# Designing a minibinder for an Actinoplanes receiver domain protein

The target is a response regulator receiver domain-containing protein from Actinoplanes.

Target sequence: MTVNNGTAVDILLVQDDPAEALLLADELVTHKVVNKVQAAYDAPTALAYLNGTSPFGRPGTPDLVLLDVKLPGRDGRVILDRLRTLPAAQEVPVILLTDSPEAERILRQEQLPVQGYVAKPVDFACLMTIVRSIDSLGLQVLKSLDH

Starting binder: EDDEDLEFAFAFAPGFSEEIRRDIAEFFRELRRELRRLRIPLDLLDRVFERFRPIALSFRATGNTDKAYRQFKRVYEVALMIIERRAERRRRRR

All structures and changes in binding described here come from computation, not from measurement.

## Helices 3 and 4 around target P18 and L22

Q: In binder helix 4, Q71 rests against target P18, and R86 forms a salt bridge with target D26. What do Q71Y and R86E do to the starting design?

A: Computed binding goes down sharply, and no reliable complex emerges. Glutamate probably repels target D26, and tyrosine may crowd P18, but their effects cannot be separated. The starting sequence remains the working design.

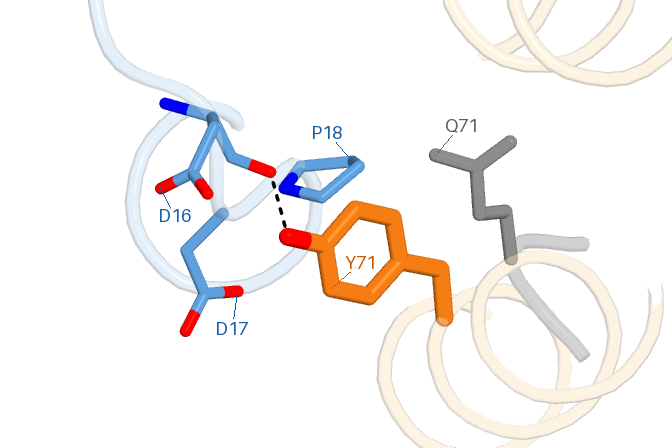
Q71Y near target D16, D17 and P18, with the old side chain gray, the new one orange and target residues blue. The close-ups each come from a single predicted structure, whose polar contacts are dashed; the text counts only contacts that most of the models share.

Q: Binder R53, in helix 3, touches target F56, while R74, in helix 4, pairs with target D17 and touches A19. How does a candidate with R53I and R74F fare?

A: It is predicted to bind far worse and is set aside. Two charged side chains become hydrophobic, but without a dependable placement, contacts cannot show which matters.

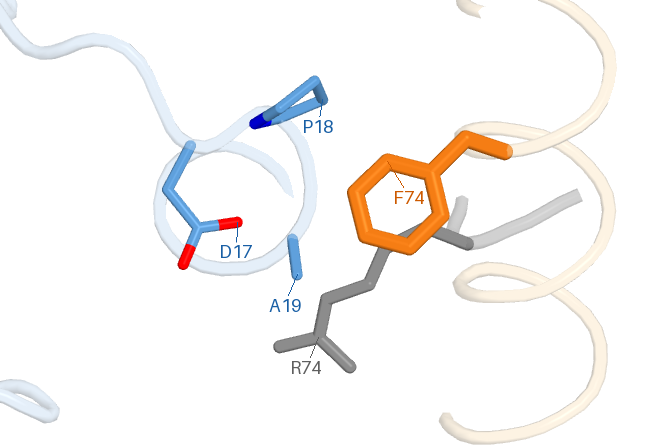
R74F beside target D17, P18 and A19.

Q: Binder R51 touches target A21 and L22 and hydrogen-bonds to V37 and Y41. Binder V78 meets target A19, L22 and L23, and binder R89 hydrogen-bonds to target T30. What follows from R51K, V78F and R89K?

A: The predicted effect is strongly negative, so none is kept. The binder's position becomes uncertain. Phenylalanine may be too bulky for valine's place, and the lysines may not reproduce arginine's hydrogen bonds.

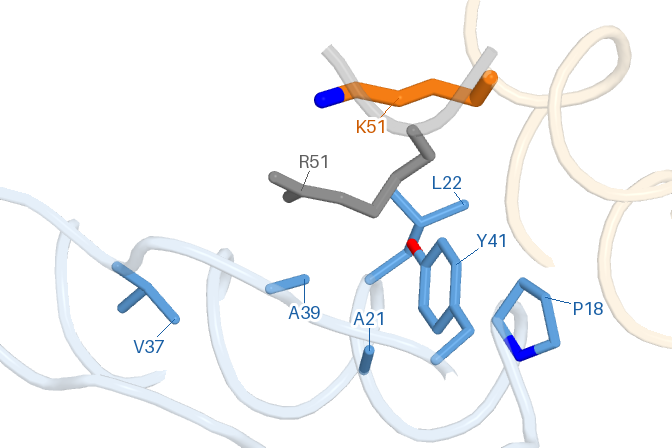
R51K among target A21, L22, V37 and Y41.

Q: Binder V75, in helix 4, lies against target P18. What does V75Y do alone?

A: It is expected to reduce affinity, and valine stays. No clear binding arrangement is found, suggesting too little room here for a large ring.

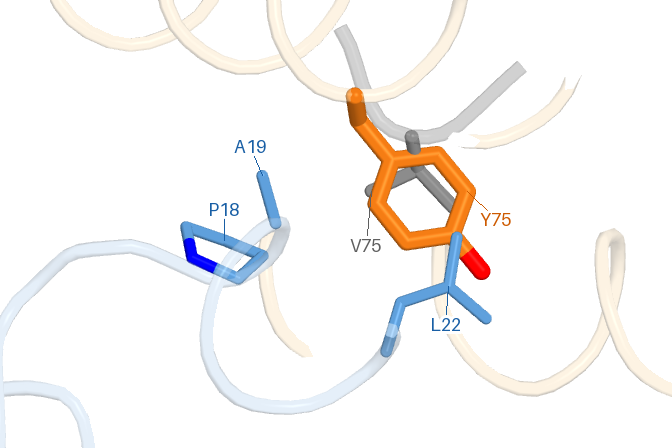
V75Y near target P18, A19 and L22.

Q: Binder L44 grazes target L22, binder R51 bridges target A21, L22, V37 and Y41, and binder I82 covers target L22, L23 and D26. What about L44K, R51N and I82A?

A: By the model, this candidate is much less likely to bind, and it is dropped. It has no trustworthy placement. Shortening two side chains and adding a charge plausibly weakens the hydrophobic cover over target L22.

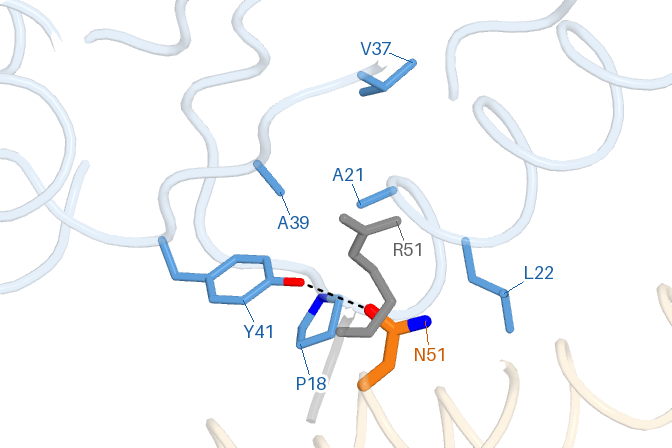
R51N facing target A21, L22, V37 and Y41.

Q: Binder R74 makes a salt bridge with target D17 and touches A19. What happens with only R74T?

A: Computed binding is about unchanged, and the working design keeps arginine. Threonine still touches target A19 but loses the salt bridge, which therefore seems dispensable.

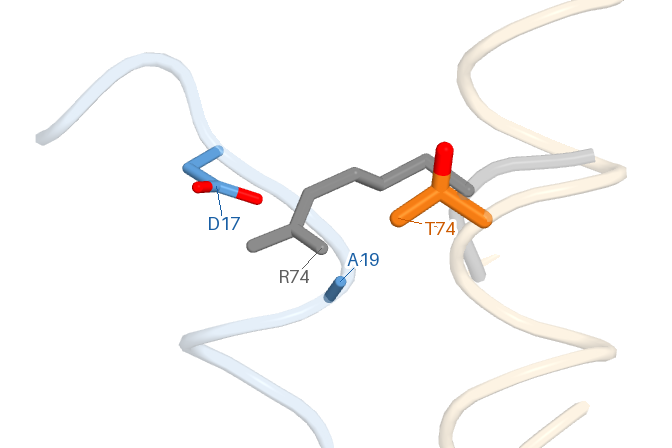
R74T beside target D17 and A19.

Q: Binder R74 meets target D17 and A19, and binder I82 meets target L22, L23 and D26. How do R74L and I82M fare together?

A: Computed binding falls steeply, leaving no credible complex, and neither is retained. Since threonine is tolerated at 74, the lost salt bridge is an unlikely explanation. Leucine's shape or the longer methionine may fit poorly.

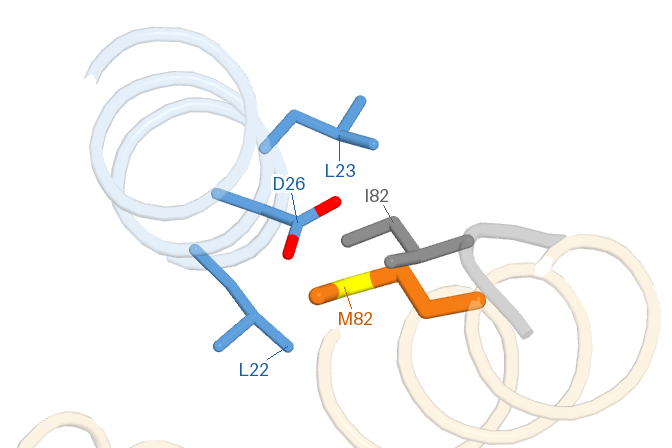
I82M against target L22, L23 and D26.

## The target's V37–Y41 stretch and its surroundings

Q: In helix 3, binder R51 touches target A21 and L22, hydrogen-bonds to the V37 backbone, and bonds to Y41 through its own backbone. Binder I55 touches target P18, while binder S58 has no lasting partner. What do R51F, I55V and S58Q do?

A: Computed binding goes up, and this becomes the working design. F51 keeps the backbone bond and contacts target A21, L22, A25, V37 and A39. V55 meets target P18 and Y41, and Q58 hydrogen-bonds to target D42. Binder R47 replaces V48 against target L22. An aromatic ring probably suits the nonpolar patch better than arginine, though all three substitutions may contribute.

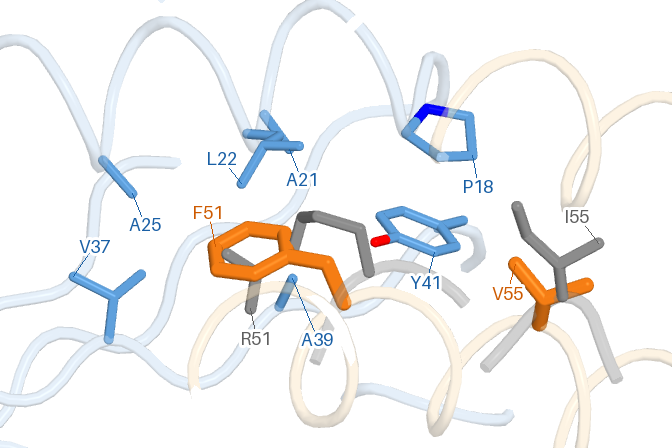
R51F and I55V with target P18, A21, L22, A25, V37, A39 and Y41.

Q: Binder R47 now leans on target L22, which binder A79 only brushes. What is the effect of R47M with A79L?

A: The predicted effect is negative, and both are discarded. M47 reaches target L22, A25 and D26, while L79 stays marginal. The broader contact does not explain the decline, though losing a positive charge near an acidic surface might.

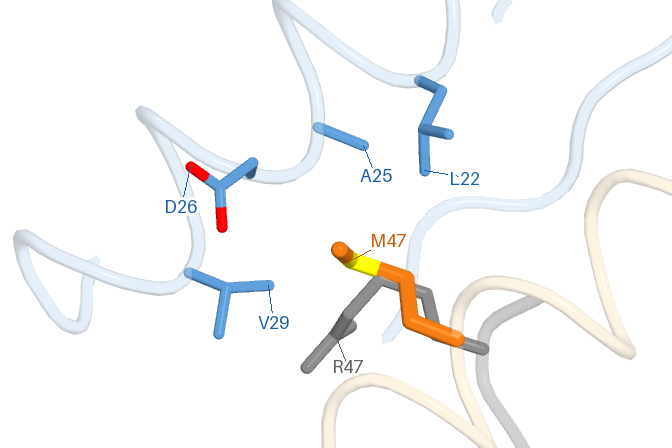
R47M near target L22, A25, D26 and V29.

Q: Binder A9, in helix 1, has no consistent target contact. Does A9V matter?

A: Expected affinity stays about level, so alanine remains. Valine finds no partner either. Binder F8 and F12 gain contacts with target F56 and P55, respectively, apparently to little effect.

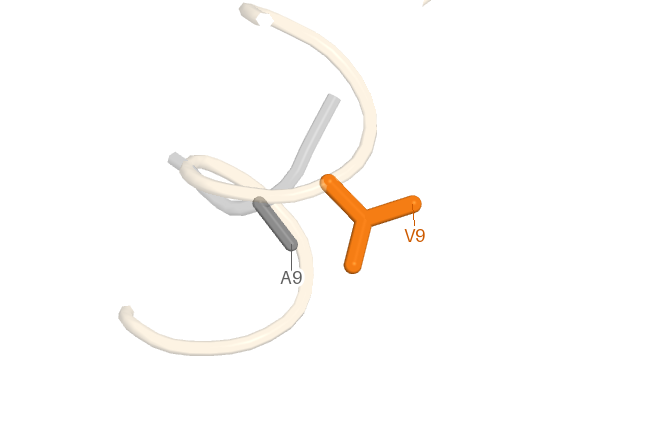
A9V, with no target residue close enough to draw.

Q: Binder F51 covers target A21, L22, A25, V37 and A39, and its backbone bonds to Y41. What does F51E do?

A: The candidate is predicted to bind worse, so F51 stays. Glutamate retains only target A21 and L22, and packing is also lost at target F56 and D42. This single substitution suggests that the ring suits the nonpolar patch and helps seat helix 3.

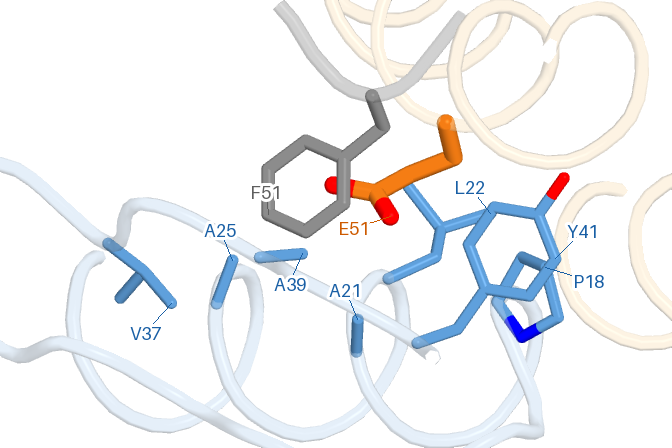
F51E among target A21, L22, A25, V37, A39 and Y41.

Q: Binder E50, in helix 3, lacks a stable target contact, and M81, in helix 4, touches target L23. How do E50D and M81V fare?

A: The pair is expected to enhance affinity and joins the working design. Neither new residue holds a target contact, but binder R47 gains hydrogen bonds to target N35, including its backbone. The benefit may be indirect and cannot be assigned to either substitution.

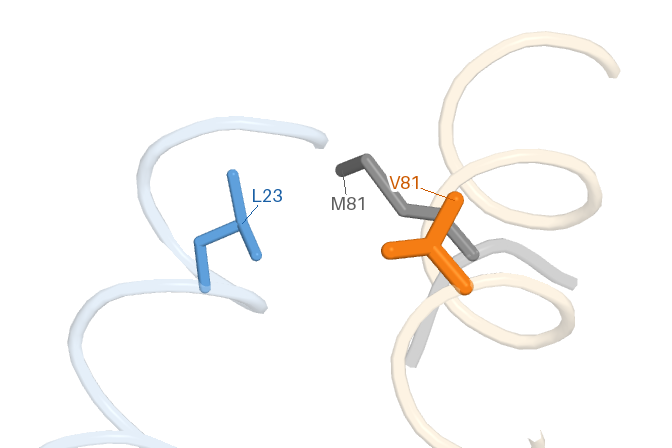
M81V beside target L23.

## The target's P55–F56 loop and the central patch

Q: Binder A9 now skims target F56, binder F12 has no regular partner, and binder I82 contacts target L22, L23 and D26. What comes of A9V, F12E and I82V?

A: Computed binding goes down, and the working design stands. V9 has no partner, E12 brushes target P55, and V82 keeps only target D26. Binder R47 loses target L22 and the N35 backbone. As A9V alone is about neutral, reduced packing at 82 or the new charge at 12 is the likelier cause.

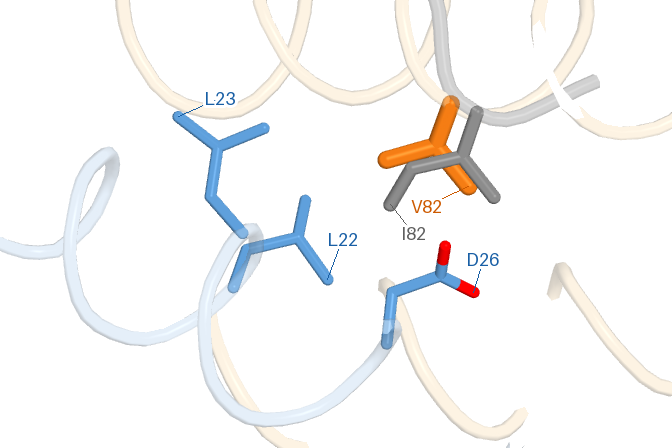
I82V near target L22, L23 and D26.

Q: Binder F51 fills the patch around target L22 and V37, while binder R53 touches target F56 and binder A56 just reaches it. What about F51H, R53E and A56H?

A: They are expected to reduce affinity greatly and are not adopted. The binder shifts. H51 touches target A21 and L22 and hydrogen-bonds to Y41, but E53 and H56 hold no contacts, and binder R47 loses target L22 and N35. The smaller, more polar histidine probably covers the patch poorly, though the other substitutions may share the blame.

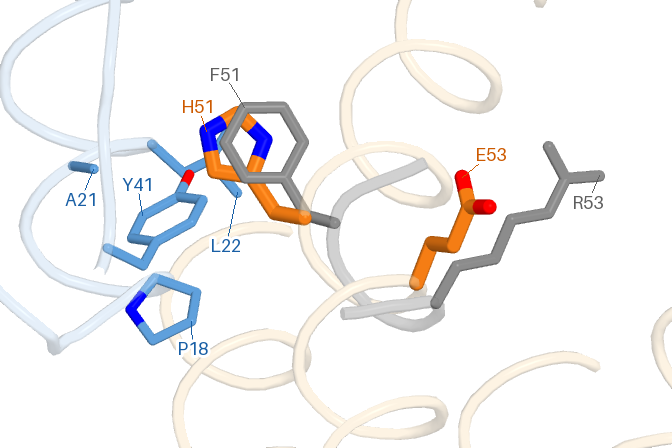
F51H and R53E with target P18, A21, L22 and Y41, the old binder overlaid on the new pose.

Q: Binder R53 lies against target F56. What does R53Y do by itself?

A: The predicted effect is positive, and Y53 enters the working design. Tyrosine only grazes target P55, so direct contacts do not explain the gain.

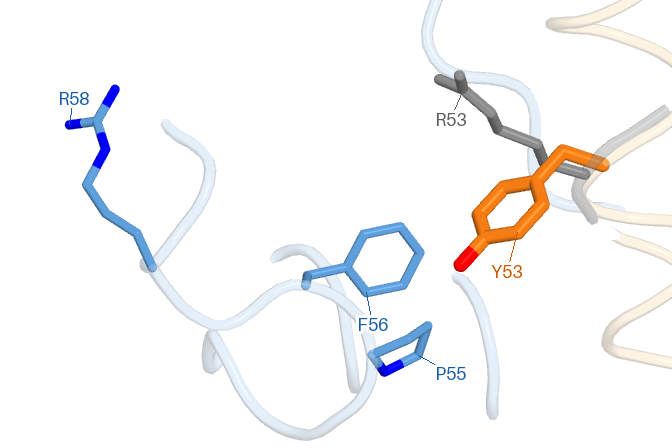
R53Y near target P55, F56 and R58.

Q: Binder F51 spans the nonpolar patch, binder P54 touches target A39 and Y41, and binder L57 touches target P55 and F56. How do F51L, P54K and L57A fare?

A: This candidate is predicted to bind much worse and is dropped. L51 meets target P18, L22 and Y41, K54 keeps only Y41, and A57 loses the loop. Binder R47 loses its hydrogen bonds to target A25 and N35. Helix 4 gains contacts, including a salt bridge from R74 to target E20, but these apparently cannot offset the losses along helix 3.

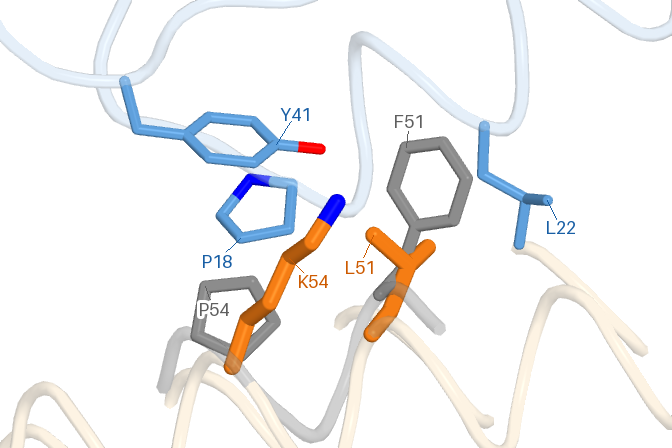
F51L and P54K with target P18, L22 and Y41, the old binder overlaid on the new pose.

Q: Binder L57 rests on target P55 and F56, and binder R86 pairs with target D26. What follows from L57A with R86L?

A: Computed binding drops a long way, and neither is kept. A57 retains target F56, which binder Y53 now also touches, but L86 has no partner. Binder R47 loses target L22 and its bonds to the target backbone. The missing salt bridge and reduced loop packing may both contribute.

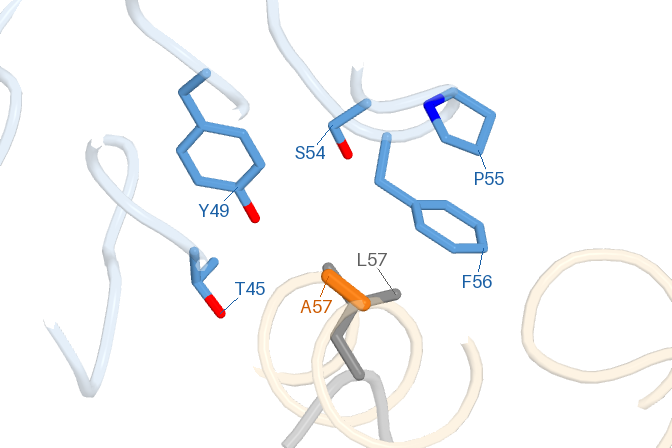
L57A near target T45, Y49, P55 and F56.

## The whole interface

The best design carries E50D, R51F, R53Y, I55V, S58Q and M81V. It is predicted to bind far better than the start, with a confidently modelled interface.

Final binder: EDDEDLEFAFAFAPGFSEEIRRDIAEFFRELRRELRRLRIPLDLLDRVFDFFYPVALQFRATGNTDKAYRQFKRVYEVALVIIERRAERRRRRR

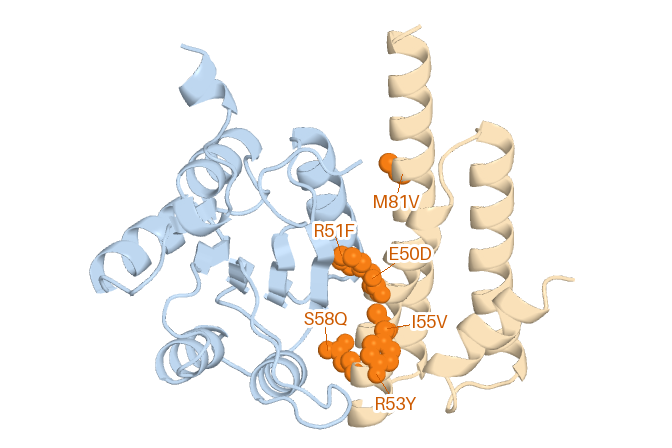
The final complex, with the target pale blue, the binder pale orange and substituted side chains as orange spheres.

The predictions favor a closely fitted hydrophobic center: phenylalanine at binder 51 over the patch around target L22 and V37, compact valines at 55, 75 and 78 along target P18 to L23, and isoleucine at 82. Binder P54 and L57 extend the packing to target Y41 and F56, and tyrosine is favored at 53 for unclear reasons.

Around this center, they favor polar partners: binder R47 for target N35, Q58 for target D42, and R85 and R86 for target E27 and D26. Binder 74 can do without its salt bridge.

They disfavor glutamate at 51 and a bulky ring at 75. Shrinking 57 or 82 and removing the positive charge at 47 or 86 also look unfavorable, though that evidence comes only from combined substitutions.